Interviewer: The target is a GST C-terminal domain-containing protein from oysters (Ostreidae), possibly a single domain of it: FTQSHQVNMDELNSLASYLGVSSGKLVLDAKEQIPVLKAGNGLTVRGLVSVAKQLVRQSETQELKGTTAEERAAIDQWLEYRVVQVDRSLQEKDVSTVLRDTNAYLSHHVYFVGYQPTLADIILYLGLYRIFEDLTFMEKQKYVHVCRWFSNMQSLFADKMSKKHIAFQRNKIFSGTGH

The starting nanobody, numbered sequentially along its chain: QVQLVESGGGLVQAGGSLRLSCAVSGRTDTIKQMGWFRQAPGKEREFVATIYVDDGDTLYADSVKGRFTISRDTAKNMVFLQMNSLKIEDTALYYCAVSTTSPLSLDDLRESYKYWGQGTQVTVSS

Folding the sequences together gives this model.
Amino acid sequence: FTQSHQVNMDELNSLASYLGVSSGKLVLDAKEQIPVLKAGNGLTVRGLVSVAKQLVRQSETQELKGTTAEERAAIDQWLEYRVVQVDRSLQEKDVSTVLRDTNAYLSHHVYFVGYQPTLADIILYLGLYRIFEDLTFMEKQKYVHVCRWFSNMQSLFADKMSKKHIAFQRNKIFSGTGH
Amino acid sequence: QVQLVESGGGLVQAGGSLRLSCAVSGRTDTIKQMGWFRQAPGKEREFVATIYVDDGDTLYADSVKGRFTISRDTAKNMVFLQMNSLKIEDTALYYCAVSTTSPLSLDDLRESYKYWGQGTQVTVSS
């Protein structure tokens, strides 16, 4: 398993669908294996974060990048966290560190930044999605805060992105053990 | 409405550096992005770099990425282009420009710039 470069392309297309914008000429750079949004005349936007911001800038919901300098800085920090920590979580120990750190942070926060969903939430939802696909029910019980956040994010994003909902509670067979 | 005055052009040897400045005045509260374009003799005006007013993010043409840096001074309504490792092919008339709208796509970026300066010449010699 890799945080494959095809997954980043699928995530950016999902973001474009959520935003109601065209992803344009989105390609994978052969040398660096990063997403690239191309335009004519030699202009390119390179990398997951830069392309995601460009798609938001082209949308009617530009506030997702933040509305104050403090919000924008905080969002940018979480977008960097997605790239440098989440996308580098190749081993189970790395994945556990990401889950532990985000769980601890979300114990006191509903969203990653401020009091409403932002691009930080969208990008981390997309980046964590494959990790949550592989989590067992026992592991989900260990990380209750990030699981609550993810469940909330999928209620906001999953249908517009054509993503399956991940289960966090056992069904009616285990009704006496739920949270 | 919006007035733009460039300065800082000149003659420089290949491998050298120049810093271009652009003073922006008038109705500056409506500006969404500020940028630099250039036009070499016999060629069309091409995009060089832009900076977004709201968050300070930048975009660069592939030909200048890593060598040029756009920046701004918000208090003075100035935008700058630091040009390092200059090449002969960087020789051009450099224009400062601003946009009051967000383009719907990167292909519309050049068209979104409605206000232009007169240009400052940069000549790179061997």
């Amino acid at each position: 398993f890799t945080q494959s470069h095809q997954v980043n392309m699928d995530e950016l297309n999902s973001l474009a669908s959520y935003l109601g914008v065209s992803s344009g000429k989105l390609v994978l750079d052969a040398k660096e294996q990063i997403p690239v949004l191309k335009a004519g005349n030699g202009l390119t936007v390179r990398g997951l974060v830069s392309v995601a911001k460009q798609l938001v800038r082209q949308s009617e919901t530009q506030e997702l990048k933040g509305t104050t300098a403090e919000e924008r800085a905080a969002i940018d920090q979480w977008l960097e966290y997605r790239v440098v920590q989440v996308d580098r979580s190749l081993q189970e120990k790395d994945v556990s560190t990401v889950l532990r750190d985000t769980n601890a942070y979300l114990s006191h926060h509903v969203y990653f930044v401020g009091y409403q969903p932002t691009l930080a939430d969208i990008i981390l939802y997309l980046g964590l999605y494959r990790i949550f696909e592989d989590l067992t029910f026992m592991e989900k019980q260990k990380y209750v805060h990030v699981c609550r956040w993810f469940s909330n994010m999928q209620s906001l994003f999953a249908d517009k992105m054509s993503k399956k909902h991940i289960a966090f509670q056992r069904n009616k067979i285990f009704s006496g053990t739920g949270h | 409405q919006v007035q733009l005055v460039e300065s800082g052009g000149g003659l420089v040897q290949a491998g050298g550096s120049l810093r271009l400045s652009c003073a922006v005045s008038g109705r500056t509260d409506t500006i969404k992005q500020m940028g630099w374009f250039r036009q070499a003799p016999g060629k069309e005006r091409e995009f060089v770099a832009t900076i977004y007013v709201d968050d300070g993010d930048t975009l660069y043409a592939d030909s200048v990425k890593g060598r040029f840096t756009i920046s701004r001074d918000t208090a003075k309504n100035m935008v700058f282009l630091q040009m390092n490792s200059l090449k002969i092919e960087d020789t051009a008339l450099y224009y400062c420009a601003v946009s009051t709208t967000s383009p719907l796509s990167l292909d519309d970026l050049r068209e979104s710039y409605k206000y232009w300066g007169q240009g400052t010449q940069v000549t790179v010699s061997s």

Where does it sit?

Designer: Across a helical surface bearing target Lys53, Gln54, Arg57, Gln58 and Lys65, and neighboring strands bearing Leu37, Ala39, Leu43 and Val45. Nothing here has been made or measured; structures and outcomes alike are computed. Each variant is compared with its parent, the best design so far.

Interviewer: Do Y52Q, D54N, L59M and L104V together reduce binding?

Designer: Yes, predicted binding falls sharply, and no reliable pose emerges. In the parent's CDR2, Tyr52 hydrogen-bonds to target Gln54 and lies against Arg57, Asp54 pairs with target Lys65, and Leu59 touches target Val45. Losing the ring or the charge could matter, but the swaps can't be separated.

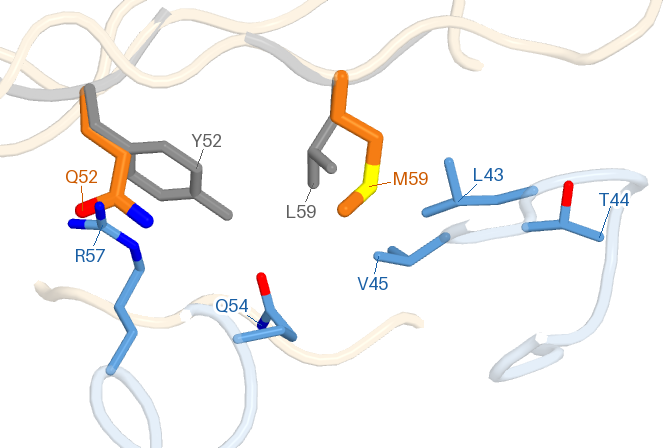
L59M and Y52Q overlaid on the parent's pose near Val45, Gln54 and Arg57, with old side chains gray, new ones orange and target residues blue. Dashes in these pictures mark polar contacts in a single prediction; the discussion ignores those that don't recur across predictions.

Interviewer: What happens with S112N?

Designer: Predicted binding is roughly unchanged, so the parent stays. Neither serine nor asparagine at this CDR3 position makes lasting contact with the target, though some contacts shift elsewhere in the loop.

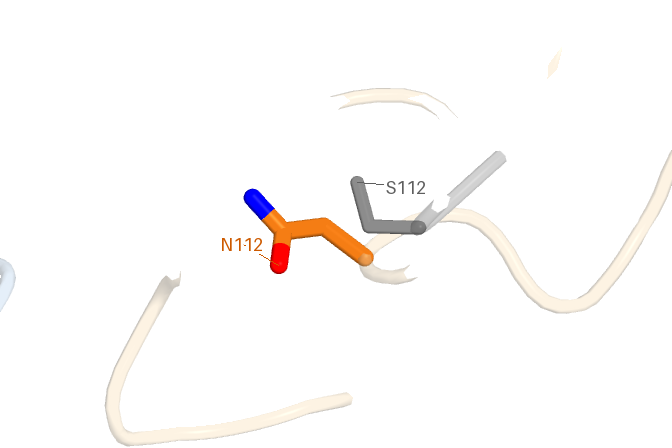
S112N, with no target residue close enough to draw.

Interviewer: I can only afford improvements. Does D54S, D57L, P103R and L104F qualify as a set?

Designer: It doesn't; modelled binding drops steeply, leaving no trustworthy pose. Binder Asp54 and Asp57 form salt bridges with target Lys65 and Lys53, and neither serine nor leucine can do that. The replaced CDR3 residues only graze target Gln58, so I suspect the lost charges.

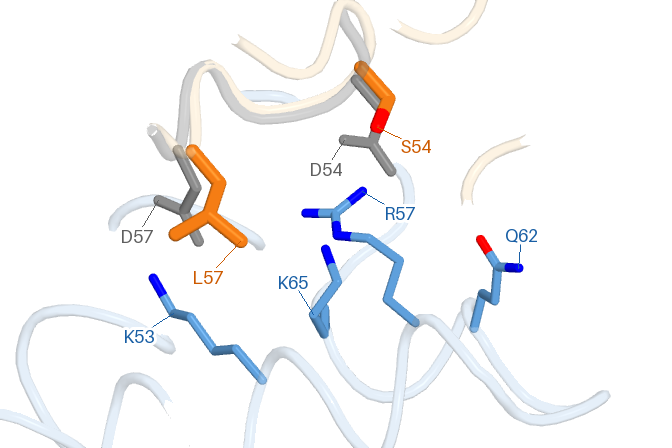
D57L and D54S overlaid on the parent's pose near Lys53, Arg57 and Lys65.

Interviewer: Does L106Y weaken binding?

Designer: Yes, greatly, in the prediction, and the pose becomes uncertain. Leu106 in CDR3 nestles among target Leu37, Ala39, Leu43, Val45 and Gln54. Tyrosine is probably too bulky, or its hydroxyl too polar, for that mostly hydrophobic spot.

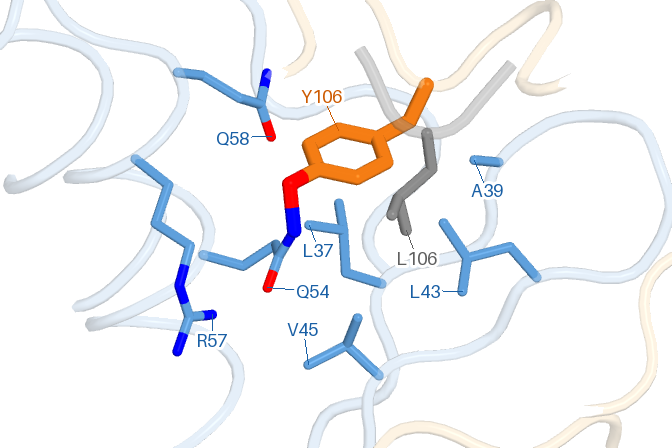
L106Y among Leu37, Ala39, Leu43, Val45 and Gln54.

Interviewer: And if we go with L104F alone?

Designer: Predicted binding improves greatly, making this the new parent. The contacts don't explain why: phenylalanine only brushes target Gln58, as leucine does, and binder Asp62 and Leu106 actually give up some contact.

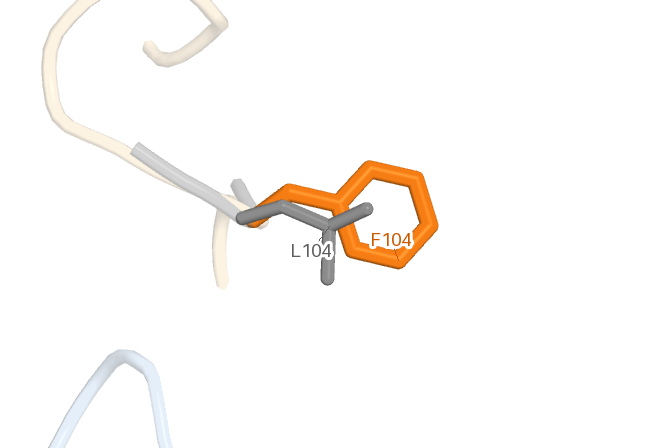
L104F, with no target residue near enough to show.

Interviewer: Is the combination Y52F, T101S, S102D and K114D worth paying for?

Designer: It is; computed binding goes up, and all four carry forward. Binder Phe52 keeps the ring against target Arg57. Asp102 rests on target Gln62, where serine makes a hydrogen bond, while positions 101 and 114 stay out of steady contact. Binder Phe104 gains a backbone hydrogen bond to target Gln54. Added negative charge may suit this basic surface, but no swap earns individual credit.

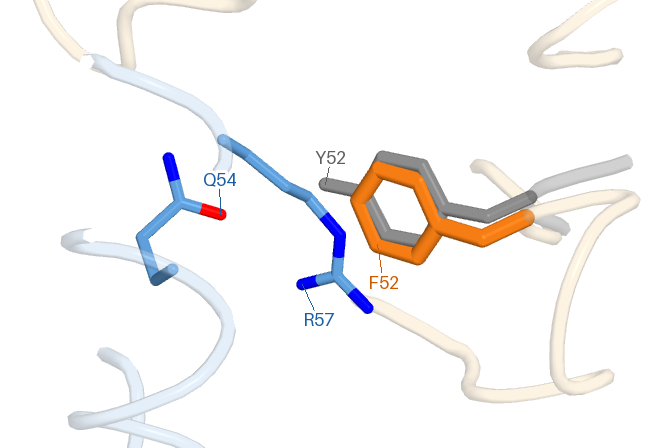
Y52F beside Gln54 and Arg57.

Interviewer: Do D102V, F104M, D107G and L109P reduce binding?

Designer: Yes, heavily by prediction, with no dependable pose. The parent's Phe104 makes backbone hydrogen bonds with target Gln54 and Arg57, its Asp107 bonds to the backbone of target Gly40, and its Leu109 leans on target Leu43. Glycine adds flexibility and proline restricts the backbone, so CDR3 may lose its shape.

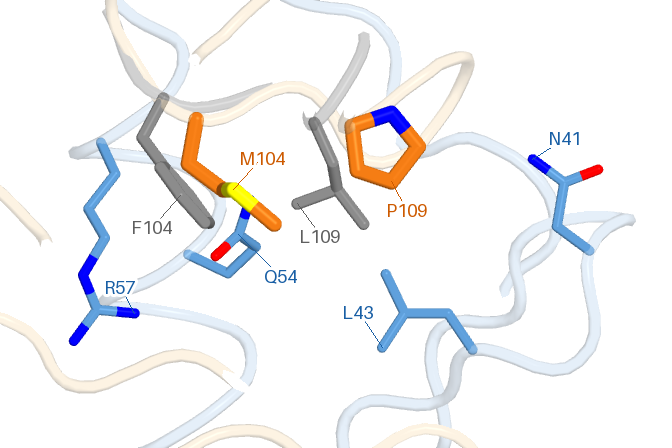
F104M and L109P near Asn41, Leu43, Gln54 and Arg57.

Interviewer: What comes of F104Y, S105N, L106I and D107M?

Designer: Predicted binding gets much weaker, and the model can't place the binder with confidence. These swaps rewrite the stretch of CDR3 spanning target helix and strands. Isoleucine branches nearer the backbone than Leu106 and may fit the hydrophobic patch poorly, while methionine lacks Asp107's hydrogen-bonding carboxylate. Any of the swaps could contribute.

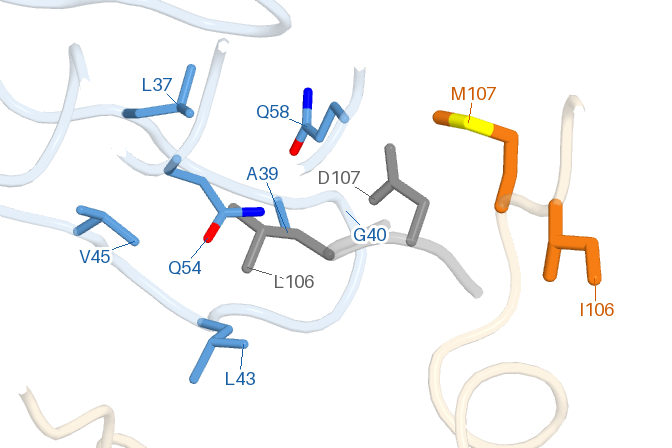
L106I and D107M overlaid on the parent's pose near Leu37, Ala39, Gly40 and Val45.

Interviewer: Does P103R by itself make the budget?

Designer: It doesn't; predicted binding is flat, so proline stays. Arginine keeps the packing against target Gln58 and adds a salt bridge to Glu60, while binder Asp107 loses its bond to target Gly40. A new salt bridge needn't bring a net gain.

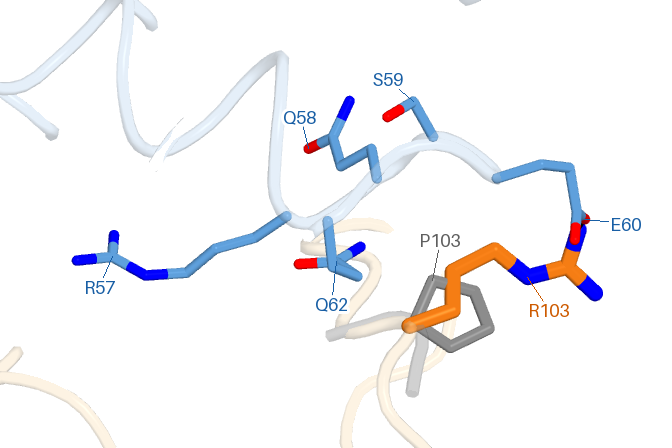
P103R near Gln58 and Glu60.

Interviewer: Do F52L, D55E, D57S and P103E hurt binding?

Designer: Yes, the prediction is far worse, without a credible pose. Binder Asp55 and Asp57 both pair with target Lys53 and Arg57. Glutamate lengthens the first side chain and serine neutralizes the second, while the ring on target Arg57 and the proline on Gln58 also go. The cause can't be singled out.

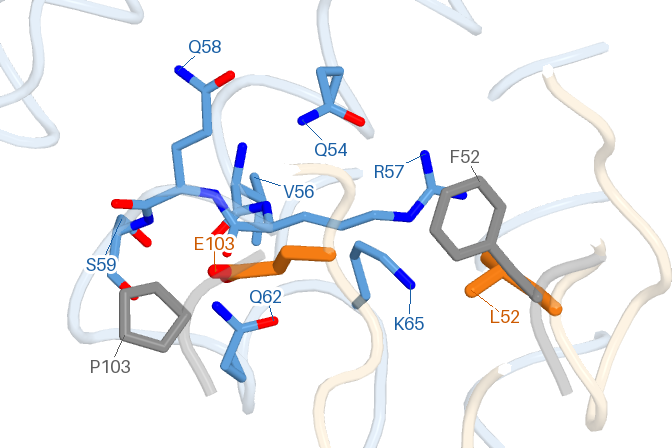
P103E and F52L overlaid on the parent's pose near Gln54, Arg57 and Gln58.

Interviewer: What happens with just D55N?

Designer: Modelled binding weakens drastically, and no firm pose remains. Asp55 in CDR2 bridges target Lys53, Arg57 and Lys65. Asparagine has nearly the same shape but is neutral, which suggests the charge is what counts, even with target Asp76 nearby.

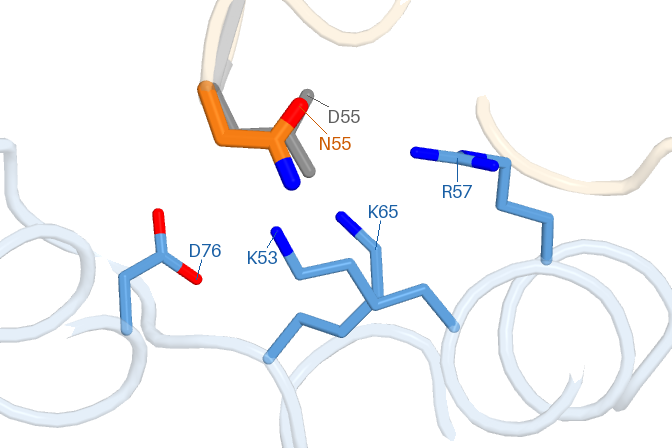
D55N overlaid on the parent's pose among Lys53, Arg57, Lys65 and Asp76.

Interviewer: Would D55K qualify as an improvement?

Designer: It wouldn't; predicted binding plunges, again with an unresolved pose. Lysine might pair with target Asp76, but it gives up the aspartate's salt bridges and brings positive charge into a positive cluster.

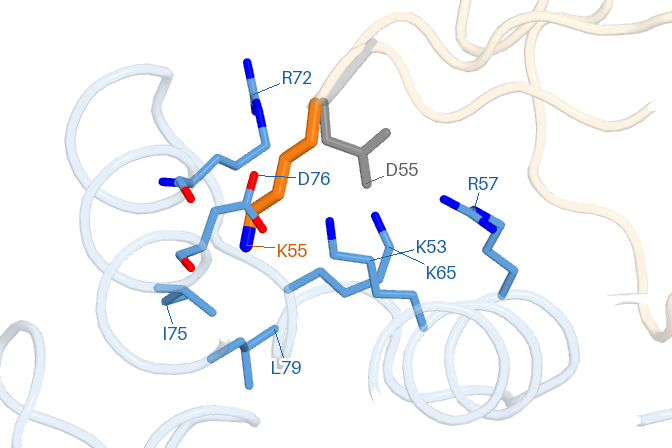
D55K overlaid on the parent's pose near Lys53, Arg57, Lys65 and Asp76.

Interviewer: Does F52I reduce binding?

Designer: Yes, by a large predicted margin. Isoleucine still touches target Arg57, and binder Leu59 gains contact with target Val45, so the contacts alone don't account for it. A flat aromatic ring may suit arginine's guanidinium group better than a branched aliphatic chain does.

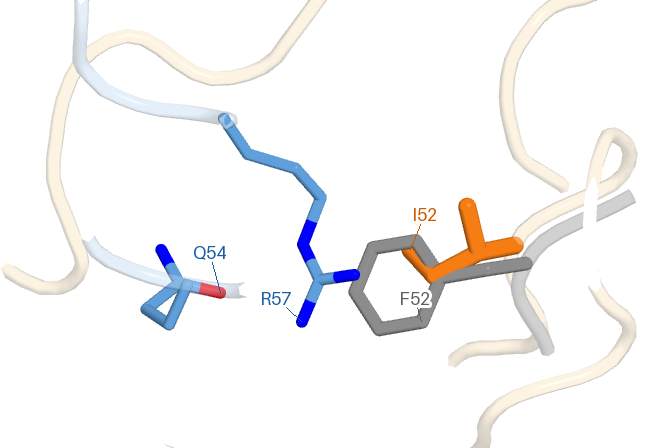
F52I beside Gln54 and Arg57.

Interviewer: And combining F52I with D102E, P103Y and F104L?

Designer: Binding is expected to be much weaker, with no convincing pose. F52I is already costly alone, and F104L undoes an earlier gain. That leaves the swaps facing target Gln62 and Gln58 impossible to judge.

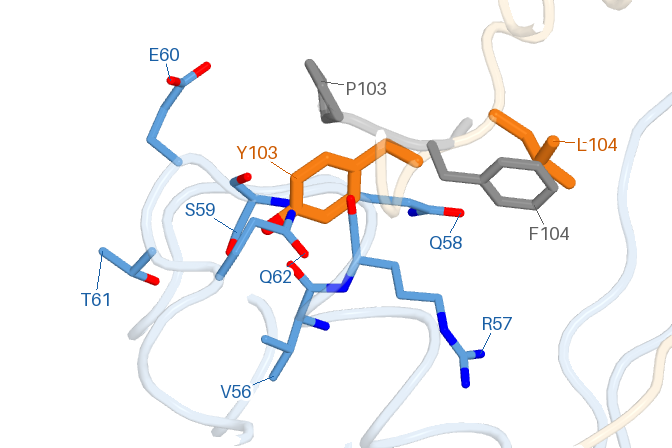
P103Y and F104L overlaid on the parent's pose near Arg57, Gln58 and Gln62.

Interviewer: Does L109I earn a place in the budget?

Designer: It does; predicted binding rises, and this becomes the parent. The leucine lies against target Leu43, whereas isoleucine only skims Leu43 and Asn41. Framework Asp62 regains packing and a backbone hydrogen bond with target Gly42, while binder Asp107 loses its bond to target Gly40. P103R shows that same exchange without a gain, so the reason is unclear.

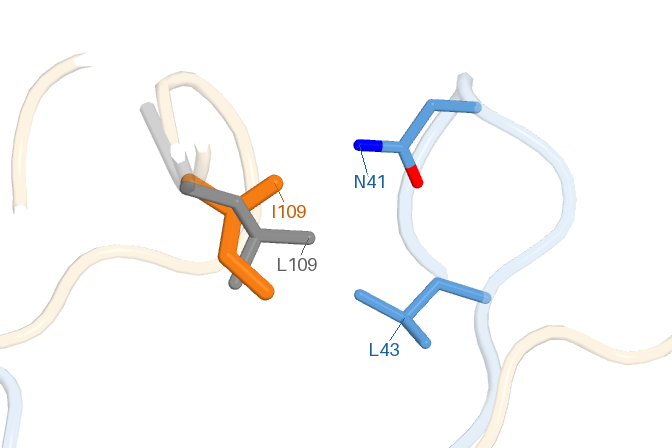
L109I near Asn41 and Leu43.

Interviewer: Do D102S, P103R, I109L and D114K reduce binding?

Designer: Yes, predicted binding declines, so the parent stands. Binder Arg103 again reaches target Glu60, but Ser102 only grazes target Arg57 and Gln62, and binder Asp55 loses its salt bridge to target Lys53. Restoring Leu109 and making the loop more positive may both contribute.

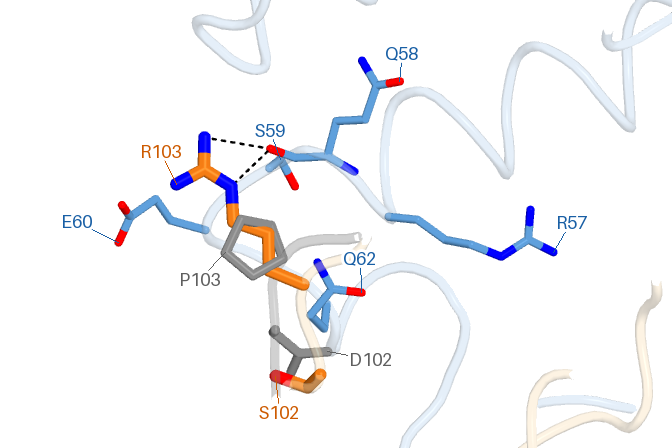
P103R and D102S near Arg57, Gln58, Glu60 and Gln62.

Interviewer: Which design comes out best overall?

Designer: The one carrying Y52F, T101S, S102D, L104F, L109I and K114D, which has a confident modelled interface and far better predicted binding than the start: QVQLVESGGGLVQAGGSLRLSCAVSGRTDTIKQMGWFRQAPGKEREFVATIFVDDGDTLYADSVKGRFTISRDTAKNMVFLQMNSLKIEDTALYYCAVSTSDPFSLDDIRESYDYWGQGTQVTVSS

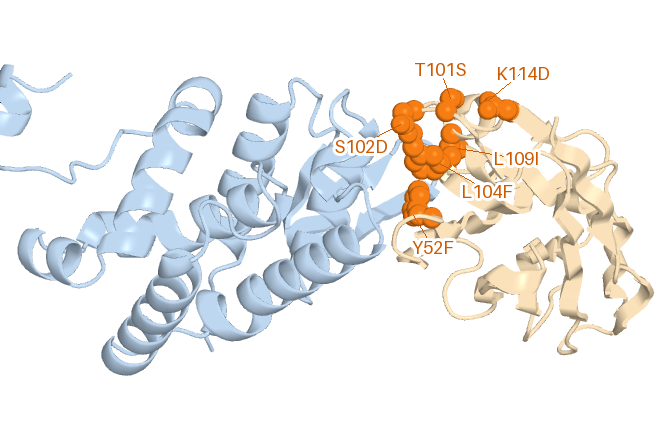
The final complex, with target pale blue, binder pale orange and changed side chains as orange spheres.

Interviewer: So what does this target want from a binder?

Designer: The predictions favor an acidic CDR2 facing target Lys53, Arg57 and Lys65. Binder Asp55 has the clearest support; Asp54 and Asp57 also form salt bridges but change only alongside other swaps. Position 52 seems to need an aromatic ring against target Arg57, with the hydroxyl dispensable.

In CDR3, they favor leucine at 106 for the hydrophobic patch around target Leu37, Ala39, Leu43 and Val45. They also prefer Phe104 and Ile109 to leucines, for reasons the contacts leave open. The binder's framework adds Phe47 against target Leu43, and hydrogen bonds from Asp62 and Lys65 to target Thr44.

They argue against neutralizing or reversing the charge at binder position 55, removing the ring at 52, or crowding 106 with tyrosine.